The target was the bacterial large ribosomal subunit protein uL18: MSKARKKRHQRIRNKISGTPDRPRLNVYRSLKHIYAQVIDDLTSETLVAASTLDAEIKDKIDNGGNVDAAQEVGKLVAKRAIDKGIEKVVFDRGGDKYHGRIKALAEAARENGLEF

The starting design was a 76-residue minibinder: GEPDLEEIYKELLEEFLEAEGIDADSVKEVSVSPVPNLPYMTTRVMEIDGYRVTAMFIYDPDTKKGELIITRIREI

A model of the two together, with the target as the first chain:
Amino acid sequence: MSKARKKRHQRIRNKISGTPDRPRLNVYRSLKHIYAQVIDDLTSETLVAASTLDAEIKDKIDNGGNVDAAQEVGKLVAKRAIDKGIEKVVFDRGGDKYHGRIKALAEAARENGLEF
Amino acid sequence: GEPDLEEIYKELLEEFLEAEGIDADSVKEVSVSPVPNLPYMTTRVMEIDGYRVTAMFIYDPDTKKGELIITRIREI
Repeated sequence: MSKARKKRHQRIRNKISGTPDRPRLNVYRSLKHIYAQVIDDLTSETLVAASTLDAEIKDKIDNGGNVDAAQEVGKLVAKRAIDKGIEKVVFDRGGDKYHGRIKALAEAARENGLEF
Repeated sequence: GEPDLEEIYKELLEEFLEAEGIDADSVKEVSVSPVPNLPYMTTRVMEIDGYRVTAMFIYDPDTKKGELIITRIREI
């Protein structure tokens, strides 16, 4: 616990940052869901987002916690970003390893037009 | 009924501050913003001890539990 606090304070100095020209694609996964948001870190605003709780996705999937659901979220967040003129992002996997659902979301987003 | 999302958020924030050893009086809440297309999710911005902290508050209506996730910390 206390070592985890010290590691968290060390991360304060690490700066993954998005800008208006290249906002940050943040991915968070829970046991049942995956969430993606594209954030302008200059304004601290989420420009677009998608998740397995999204109305456009819930009917397409049986389970929000698997690779197929992550692909749908990646596809949707990329479509929404492109519709807003956002093509280039910096990827932020939030400390999670680049595999499984995180990888599936990222690859689907790239296939659907996001550059990172 | 409908869950009180602000009360859930406040409980989660208190748990985070206690776990980090942060005095609640040192926290300045800067903004709360909706997240597009996701009605159970908000972006929370606060300032703590010379840092600007961006967090994501999520309520999962299936499990009826909330989560507070730090997505960015920067020195100000």

The site covered the target's β-sheet (Arg24, Tyr28, Tyr35, Gln37, Thr46), the loop bearing Leu53 and Asp54, and the basic N-terminal helix around Ile12. The binder met it mainly with its own strands and their connecting loops. All structures and outcomes were computational predictions, and none was measured experimentally. Each candidate was made from, and compared with, the best design up to that point, termed the parent sequence. Mutations always refer to the binder.

Candidate 1 carried Asn37Lys + Asp62Thr + Arg72Glu. Binder Asn37 had rested against target Arg80, Asp62 had grazed target His33 and Leu53, and Arg72 had formed a hydrogen bond to target Ser17 and a salt bridge with Asp41. The candidate ranked lower and could not be placed reliably on the target. Repulsion between the new glutamate and target Asp41 was one plausible cause.

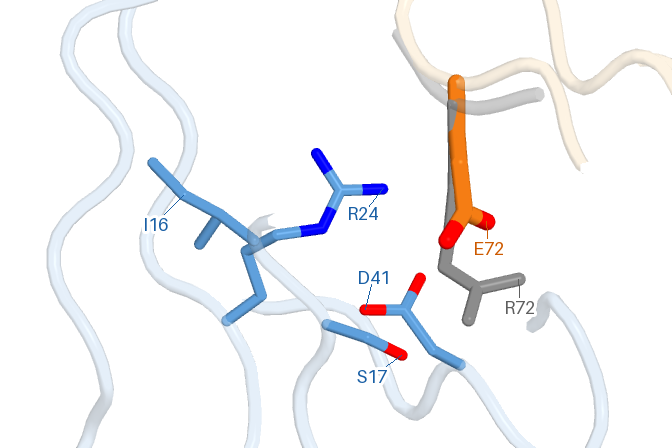
Arg72Glu near target Ser17, Arg24 and Asp41, with the old side chain in gray, the new one in orange and target residues in blue. In every panel, a dashed line is a polar contact in that particular model; the text goes by what most predictions agree on, which may be fewer bonds.

In candidate 2, Ile58Val + Arg74Ala, the strand 3 isoleucine had contacted target Tyr28 and Tyr35, whereas the strand 4 arginine had no consistent partner. This pair ranked higher and was carried forward. Val58 kept only target Tyr35, but binder Met56 now reached that ring too, and binder Asp60 hydrogen-bonded to target His33. The smaller valine may have let its neighbors settle closer, although neither mutation was tested alone.

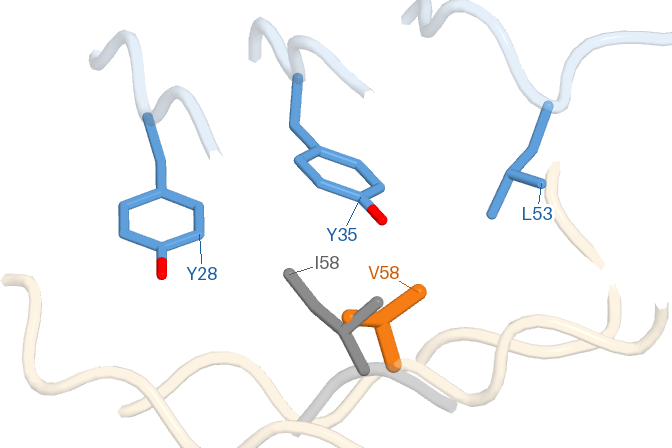
Ile58Val beside target Tyr28, Tyr35 and Leu53.

Candidate 3 introduced Asn37His + Ile69Trp + Ile73Val. The loop asparagine had touched target Arg80; on binder strand 4, Ile69 had lain against target Tyr28 and Ile73 had brushed target Arg13 and Asn14. Ranking higher, it became the parent sequence. His37 stayed on target Arg80, Val73 met target Ile12, and Trp69 spanned target Tyr28 and Tyr35 while hydrogen-bonding to Asn26. Binder Thr71 gained hydrogen bonds to target Arg24 and Asn26, and binder Glu20 a salt bridge with target Arg11. The indole probably covered the aromatic patch more fully, taking over from binder Met56, which left both tyrosines.

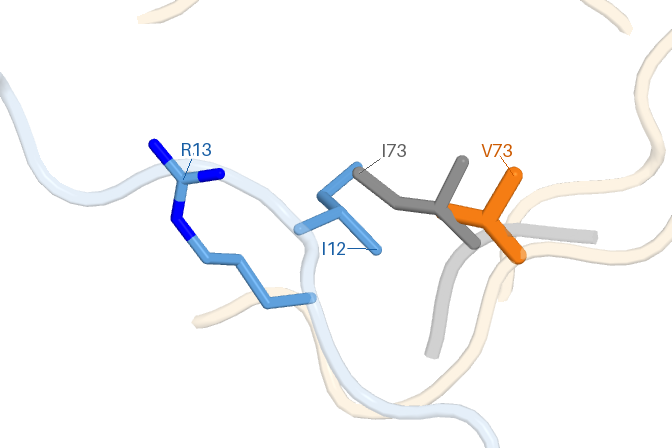
Ile73Val with target Ile12 and Arg13.

Met41Pro + Trp69Ile, candidate 4, replaced that tryptophan and a strand 2 methionine that had contacted target Tyr35 and Gln37. It ranked far lower. The binder shifted, Pro41 made no stable contact, Ile69 reached only target Tyr28, and binder Thr71 lost its new hydrogen bonds. Removing the ring probably hurt, and proline, which lacks a backbone NH, may also have disturbed the strand.

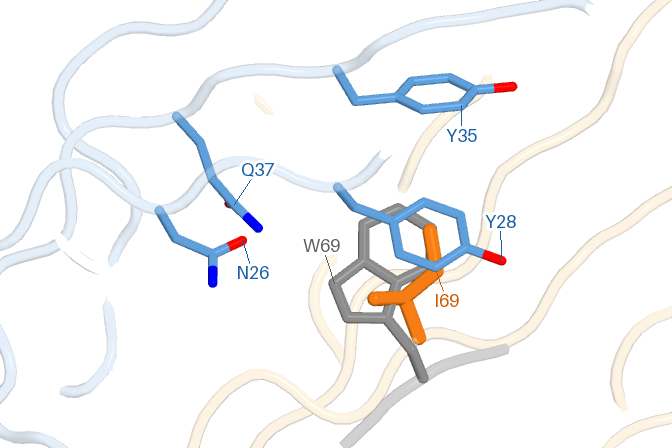
Trp69Ile facing target Asn26, Tyr28, Tyr35 and Gln37.

Candidate 5 combined Leu38Tyr + Glu67Trp. The loop leucine had nestled against target Ala50, Ser51 and Asp54, and the strand 4 glutamate had hydrogen-bonded to target Tyr28. The result ranked far lower, with no dependable model of the complex. Either bulky ring could have crowded the interface.

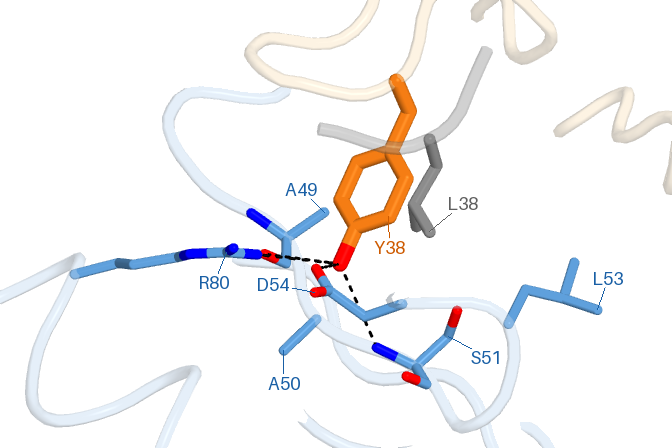
Leu38Tyr among target Ala50, Ser51, Leu53 and Asp54.

His37Asn + Trp69Thr, in candidate 6, altered the histidine on target Arg80 and the tryptophan on target Asn26, Tyr28 and Tyr35. It ranked far lower than the parent sequence. Asn37 still touched target Arg80, but Thr69 retained only target Tyr28, and binder Thr71 again lost hydrogen bonds to target Arg24 and Asn26. The missing indole therefore seemed the likelier cause.

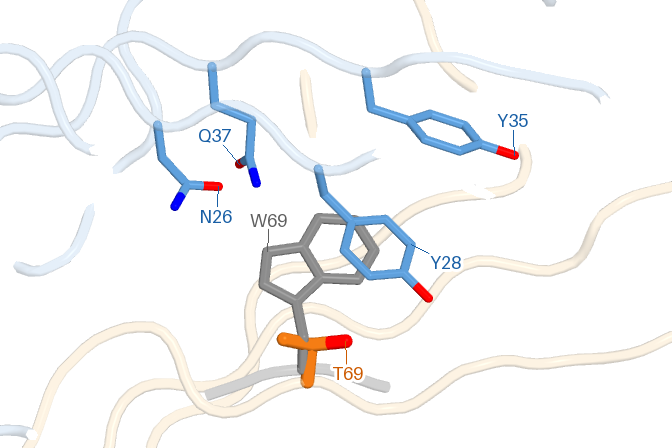
Trp69Thr opposite target Asn26, Tyr28 and Tyr35.

Candidate 7, Glu20Asp + Glu67Arg, changed the helix 1 glutamate paired with target Arg11 and the strand 4 glutamate bonded to target Tyr28. A far lower ranking followed. Asp20 still contacted target Arg11 but made its salt bridge with Lys15, while Arg67 touched target Tyr28 without a hydrogen bond. Binder Arg52 and Thr71 also lost hydrogen bonds, suggesting that the new ion pair could not offset a thinner polar network.

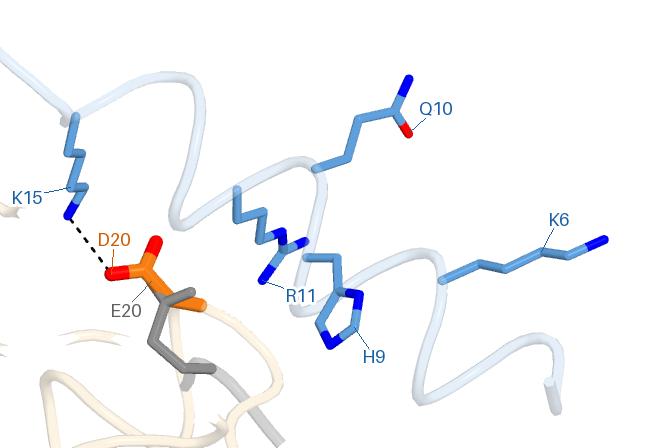
Glu20Asp alongside target Gln10, Arg11 and Lys15.

Candidate 8 placed His37Tyr + Leu38Phe in the loop that had contacted target Arg80, Ala50, Ser51 and Asp54. It ranked lower. Both rings reached further, Tyr37 to target Val48 and Phe38 to target Ala49 and Leu53, yet binder Glu20 lost its salt bridge and packing against target Gln37 and Tyr28 diminished. Extra bulk in this loop may have compromised the fit elsewhere.

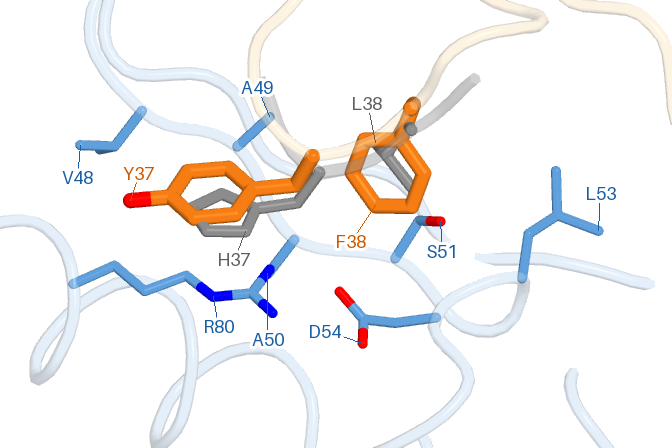
His37Tyr + Leu38Phe with target Val48, Ala49, Leu53, Asp54 and Arg80.

In candidate 9, His37Glu + Thr43Tyr, the histidine had leaned on target Arg80 and the strand 2 threonine had hydrogen-bonded to target Thr46. This design ranked far lower, and its position on the target was uncertain. Because glutamate should in principle suit a neighboring arginine, crowding by the tyrosine was the more natural suspect.

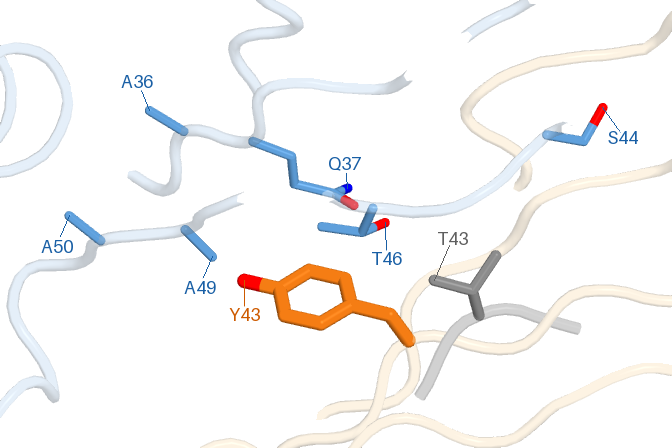
Thr43Tyr near target Gln37, Ser44 and Thr46.

Candidate 10 bore His37Tyr + Glu67Tyr + Trp69Asn, affecting the contact with target Arg80 and two residues that had shared target Tyr28. The combination ranked far lower. Tyr37 added target Val48 and Tyr67 added target Ser30, but the hydrogen bonds from binder positions 67 and 69 vanished, as did those Thr71 had gained. Asn69 also fell short of target Tyr35. The added packing apparently could not replace these interactions.

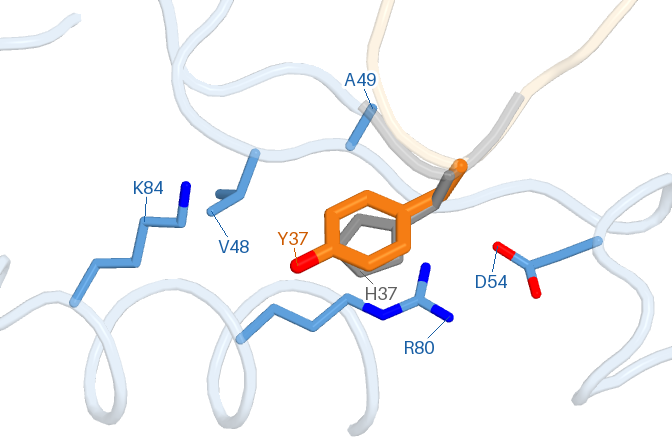
His37Tyr beside target Val48, Arg80 and Lys84.

Thr43Ser + Val58Ile, candidate 11, removed a methyl group from the residue bonded to target Thr46 and added one to the residue on target Tyr35. It ranked far lower. Ser43 only skimmed target Ser44 and Thr46, while Ile58 kept target Tyr35. Binder Val35 and Met41 lost target Thr46 and Gln37, respectively. Threonine's branch may have held its hydroxyl in position, though restoring the isoleucine could also have contributed.

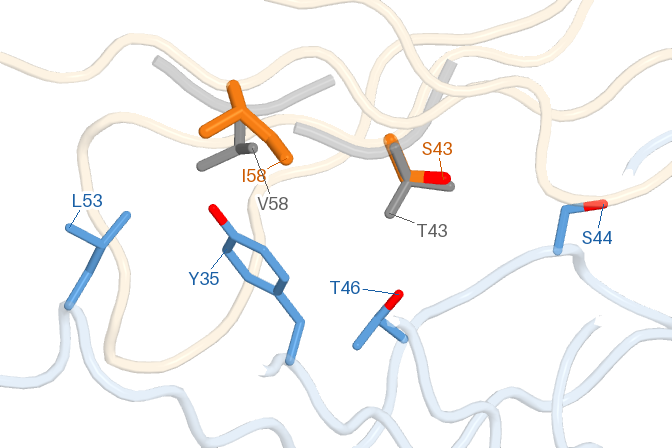
Thr43Ser + Val58Ile with target Tyr35, Ser44, Thr46 and Leu53.

Candidate 12 contained Phe16Leu + Leu38Arg. The helix 1 phenylalanine had made no lasting target contact, and the leucine had sat against target Ala50, Ser51 and Asp54. The pair ranked lower. Arg38 formed a salt bridge with target Asp54 and touched Leu53 but left Ala50 and Ser51, and binder Val73 lost target Ile12. Compact packing seemed to matter more here than charge pairing, although Phe16Leu might have affected the binder's own fold.

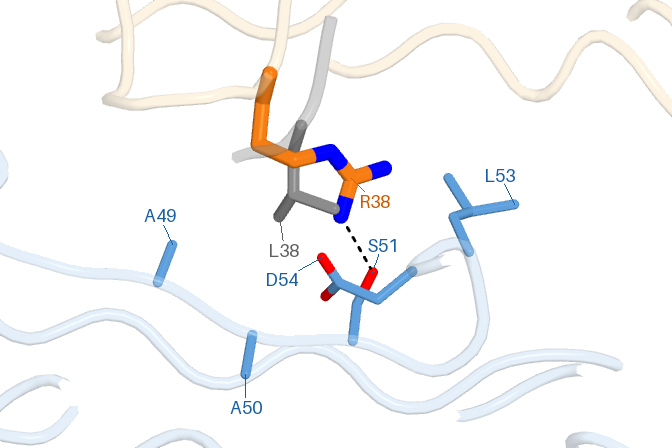
Leu38Arg next to target Ala50, Ser51, Leu53 and Asp54.

In candidate 13, Gly21Glu + Val35Trp, the loop glycine had lacked a regular partner and the strand 1 valine had touched target Thr46. The design ranked higher and became the parent sequence. Glu21 contacted target Ala4 and formed a salt bridge with Lys7, while Trp35 spread across target Tyr35, Gln37, Thr46 and Ala49. The binder shifted, its Ser33 bonding to the backbone of target Thr46 and its Trp69 giving up the bond to target Asn26 and the contact with Tyr35. Charge complementarity with the helix and broader coverage of the sheet may both have helped.

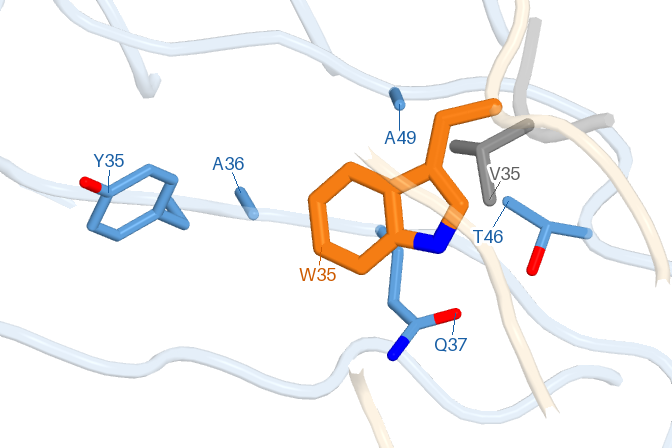
Val35Trp against target Tyr35, Gln37, Thr46 and Ala49.

Candidate 14, Leu38Lys + Asp49Ile, replaced the leucine, by now surrounded by target Ala49, Ala50, Ser51, Leu53 and Asp54, and a loop aspartate salt-bridged to target Arg8. It ranked far lower and yielded no trustworthy placement. Putting a charge on a largely nonpolar patch and removing an ion pair were both plausible penalties.

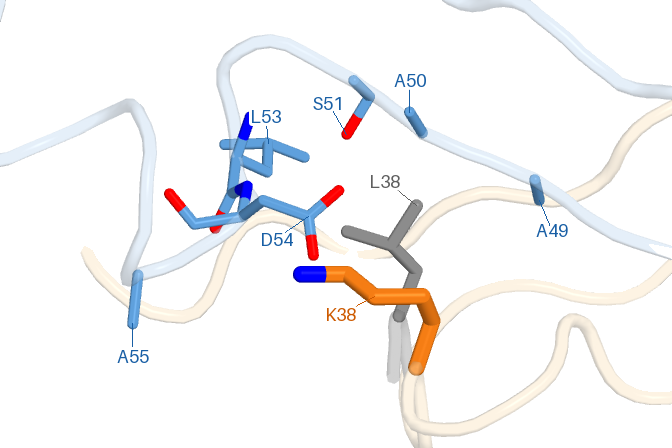
Leu38Lys amid target Ala49, Ala50, Leu53 and Asp54.

Glu20Lys + Leu38Phe + Arg72Lys made up candidate 15. The glutamate had paired with target Arg11, the leucine had occupied the patch around target Ala50, and the arginine had engaged target Thr19, Arg24 and Asp41. Relative to the parent sequence, it ranked far lower. In a shifted complex, Lys20 lay on target Ile12, Phe38 kept only target Leu53, and Lys72 bonded to target Ser17 and touched Asp41 without a salt bridge. Lost ion pairs and reduced loop packing probably acted together.

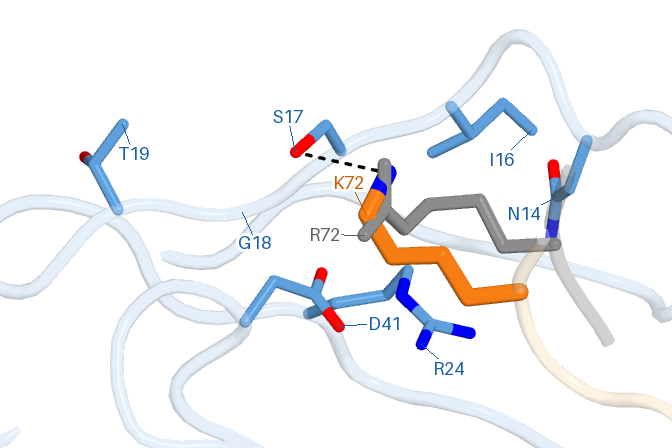
Arg72Lys near target Ser17, Thr19, Arg24 and Asp41.

Candidate 16 carried Trp69Val + Arg72Tyr. The tryptophan had rested on and hydrogen-bonded to target Tyr28, and the arginine had bonded to target Thr19 and paired with Asp41. Its ranking was far lower. Val69 touched target Tyr28 without the hydrogen bond, and Tyr72 bonded to target Ser17 but offered Asp41 no countercharge. Either loss could have accounted for the drop.

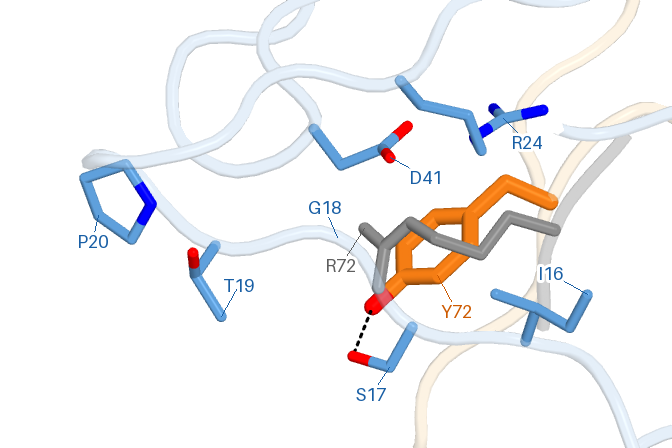
Arg72Tyr with target Ser17, Thr19, Arg24 and Asp41.

The best design overall was candidate 13, which ranked far higher than the start and had a confidently predicted interface. It retained Gly21Glu + Val35Trp + Asn37His + Ile58Val + Ile69Trp + Ile73Val + Arg74Ala, giving this sequence: GEPDLEEIYKELLEEFLEAEEIDADSVKEVSVSPWPHLPYMTTRVMEIDGYRVTAMFVYDPDTKKGELWITRVAEI

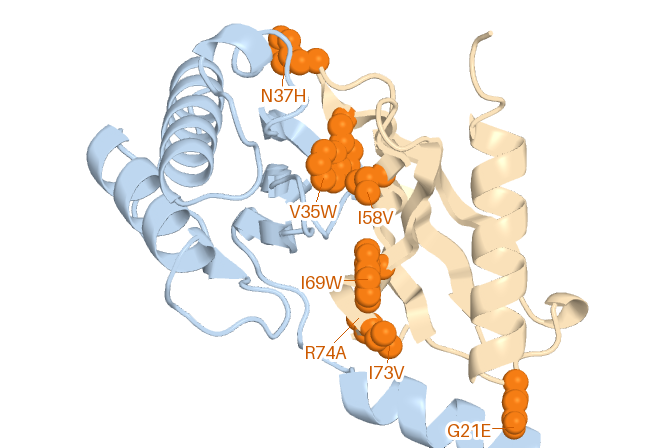
The whole final complex, with the target in pale blue, the binder in pale orange and side chains that differ from the start as orange spheres.

Because mutations always came in groups, the preference at each position remained an inference. Over the target's sheet, the predictions favored large aromatic side chains at binder positions 69 and 35, with one tryptophan on target Tyr28 and the other across target Tyr35, Gln37, Thr46 and Ala49. More compact binder residues suited the surrounding sites: Leu38 on the patch from target Ala49 to Asp54, Thr43 hydrogen-bonded to target Gln37 and Thr46, Val58 on target Tyr35, and Val73 against target Ile12. The favored polar arrangement set binder Glu20, Glu21 and Asp49 against target Arg11, Lys7 and Arg8, respectively, with binder Glu67 bonded to target Tyr28 and binder Arg72 paired with target Asp41. The predictions disfavored binders with a smaller residue in place of Trp69, an aromatic or basic residue at position 38, proline at position 41, or any of the replacements tried for Glu20, Thr43, Asp49, Glu67 and Arg72.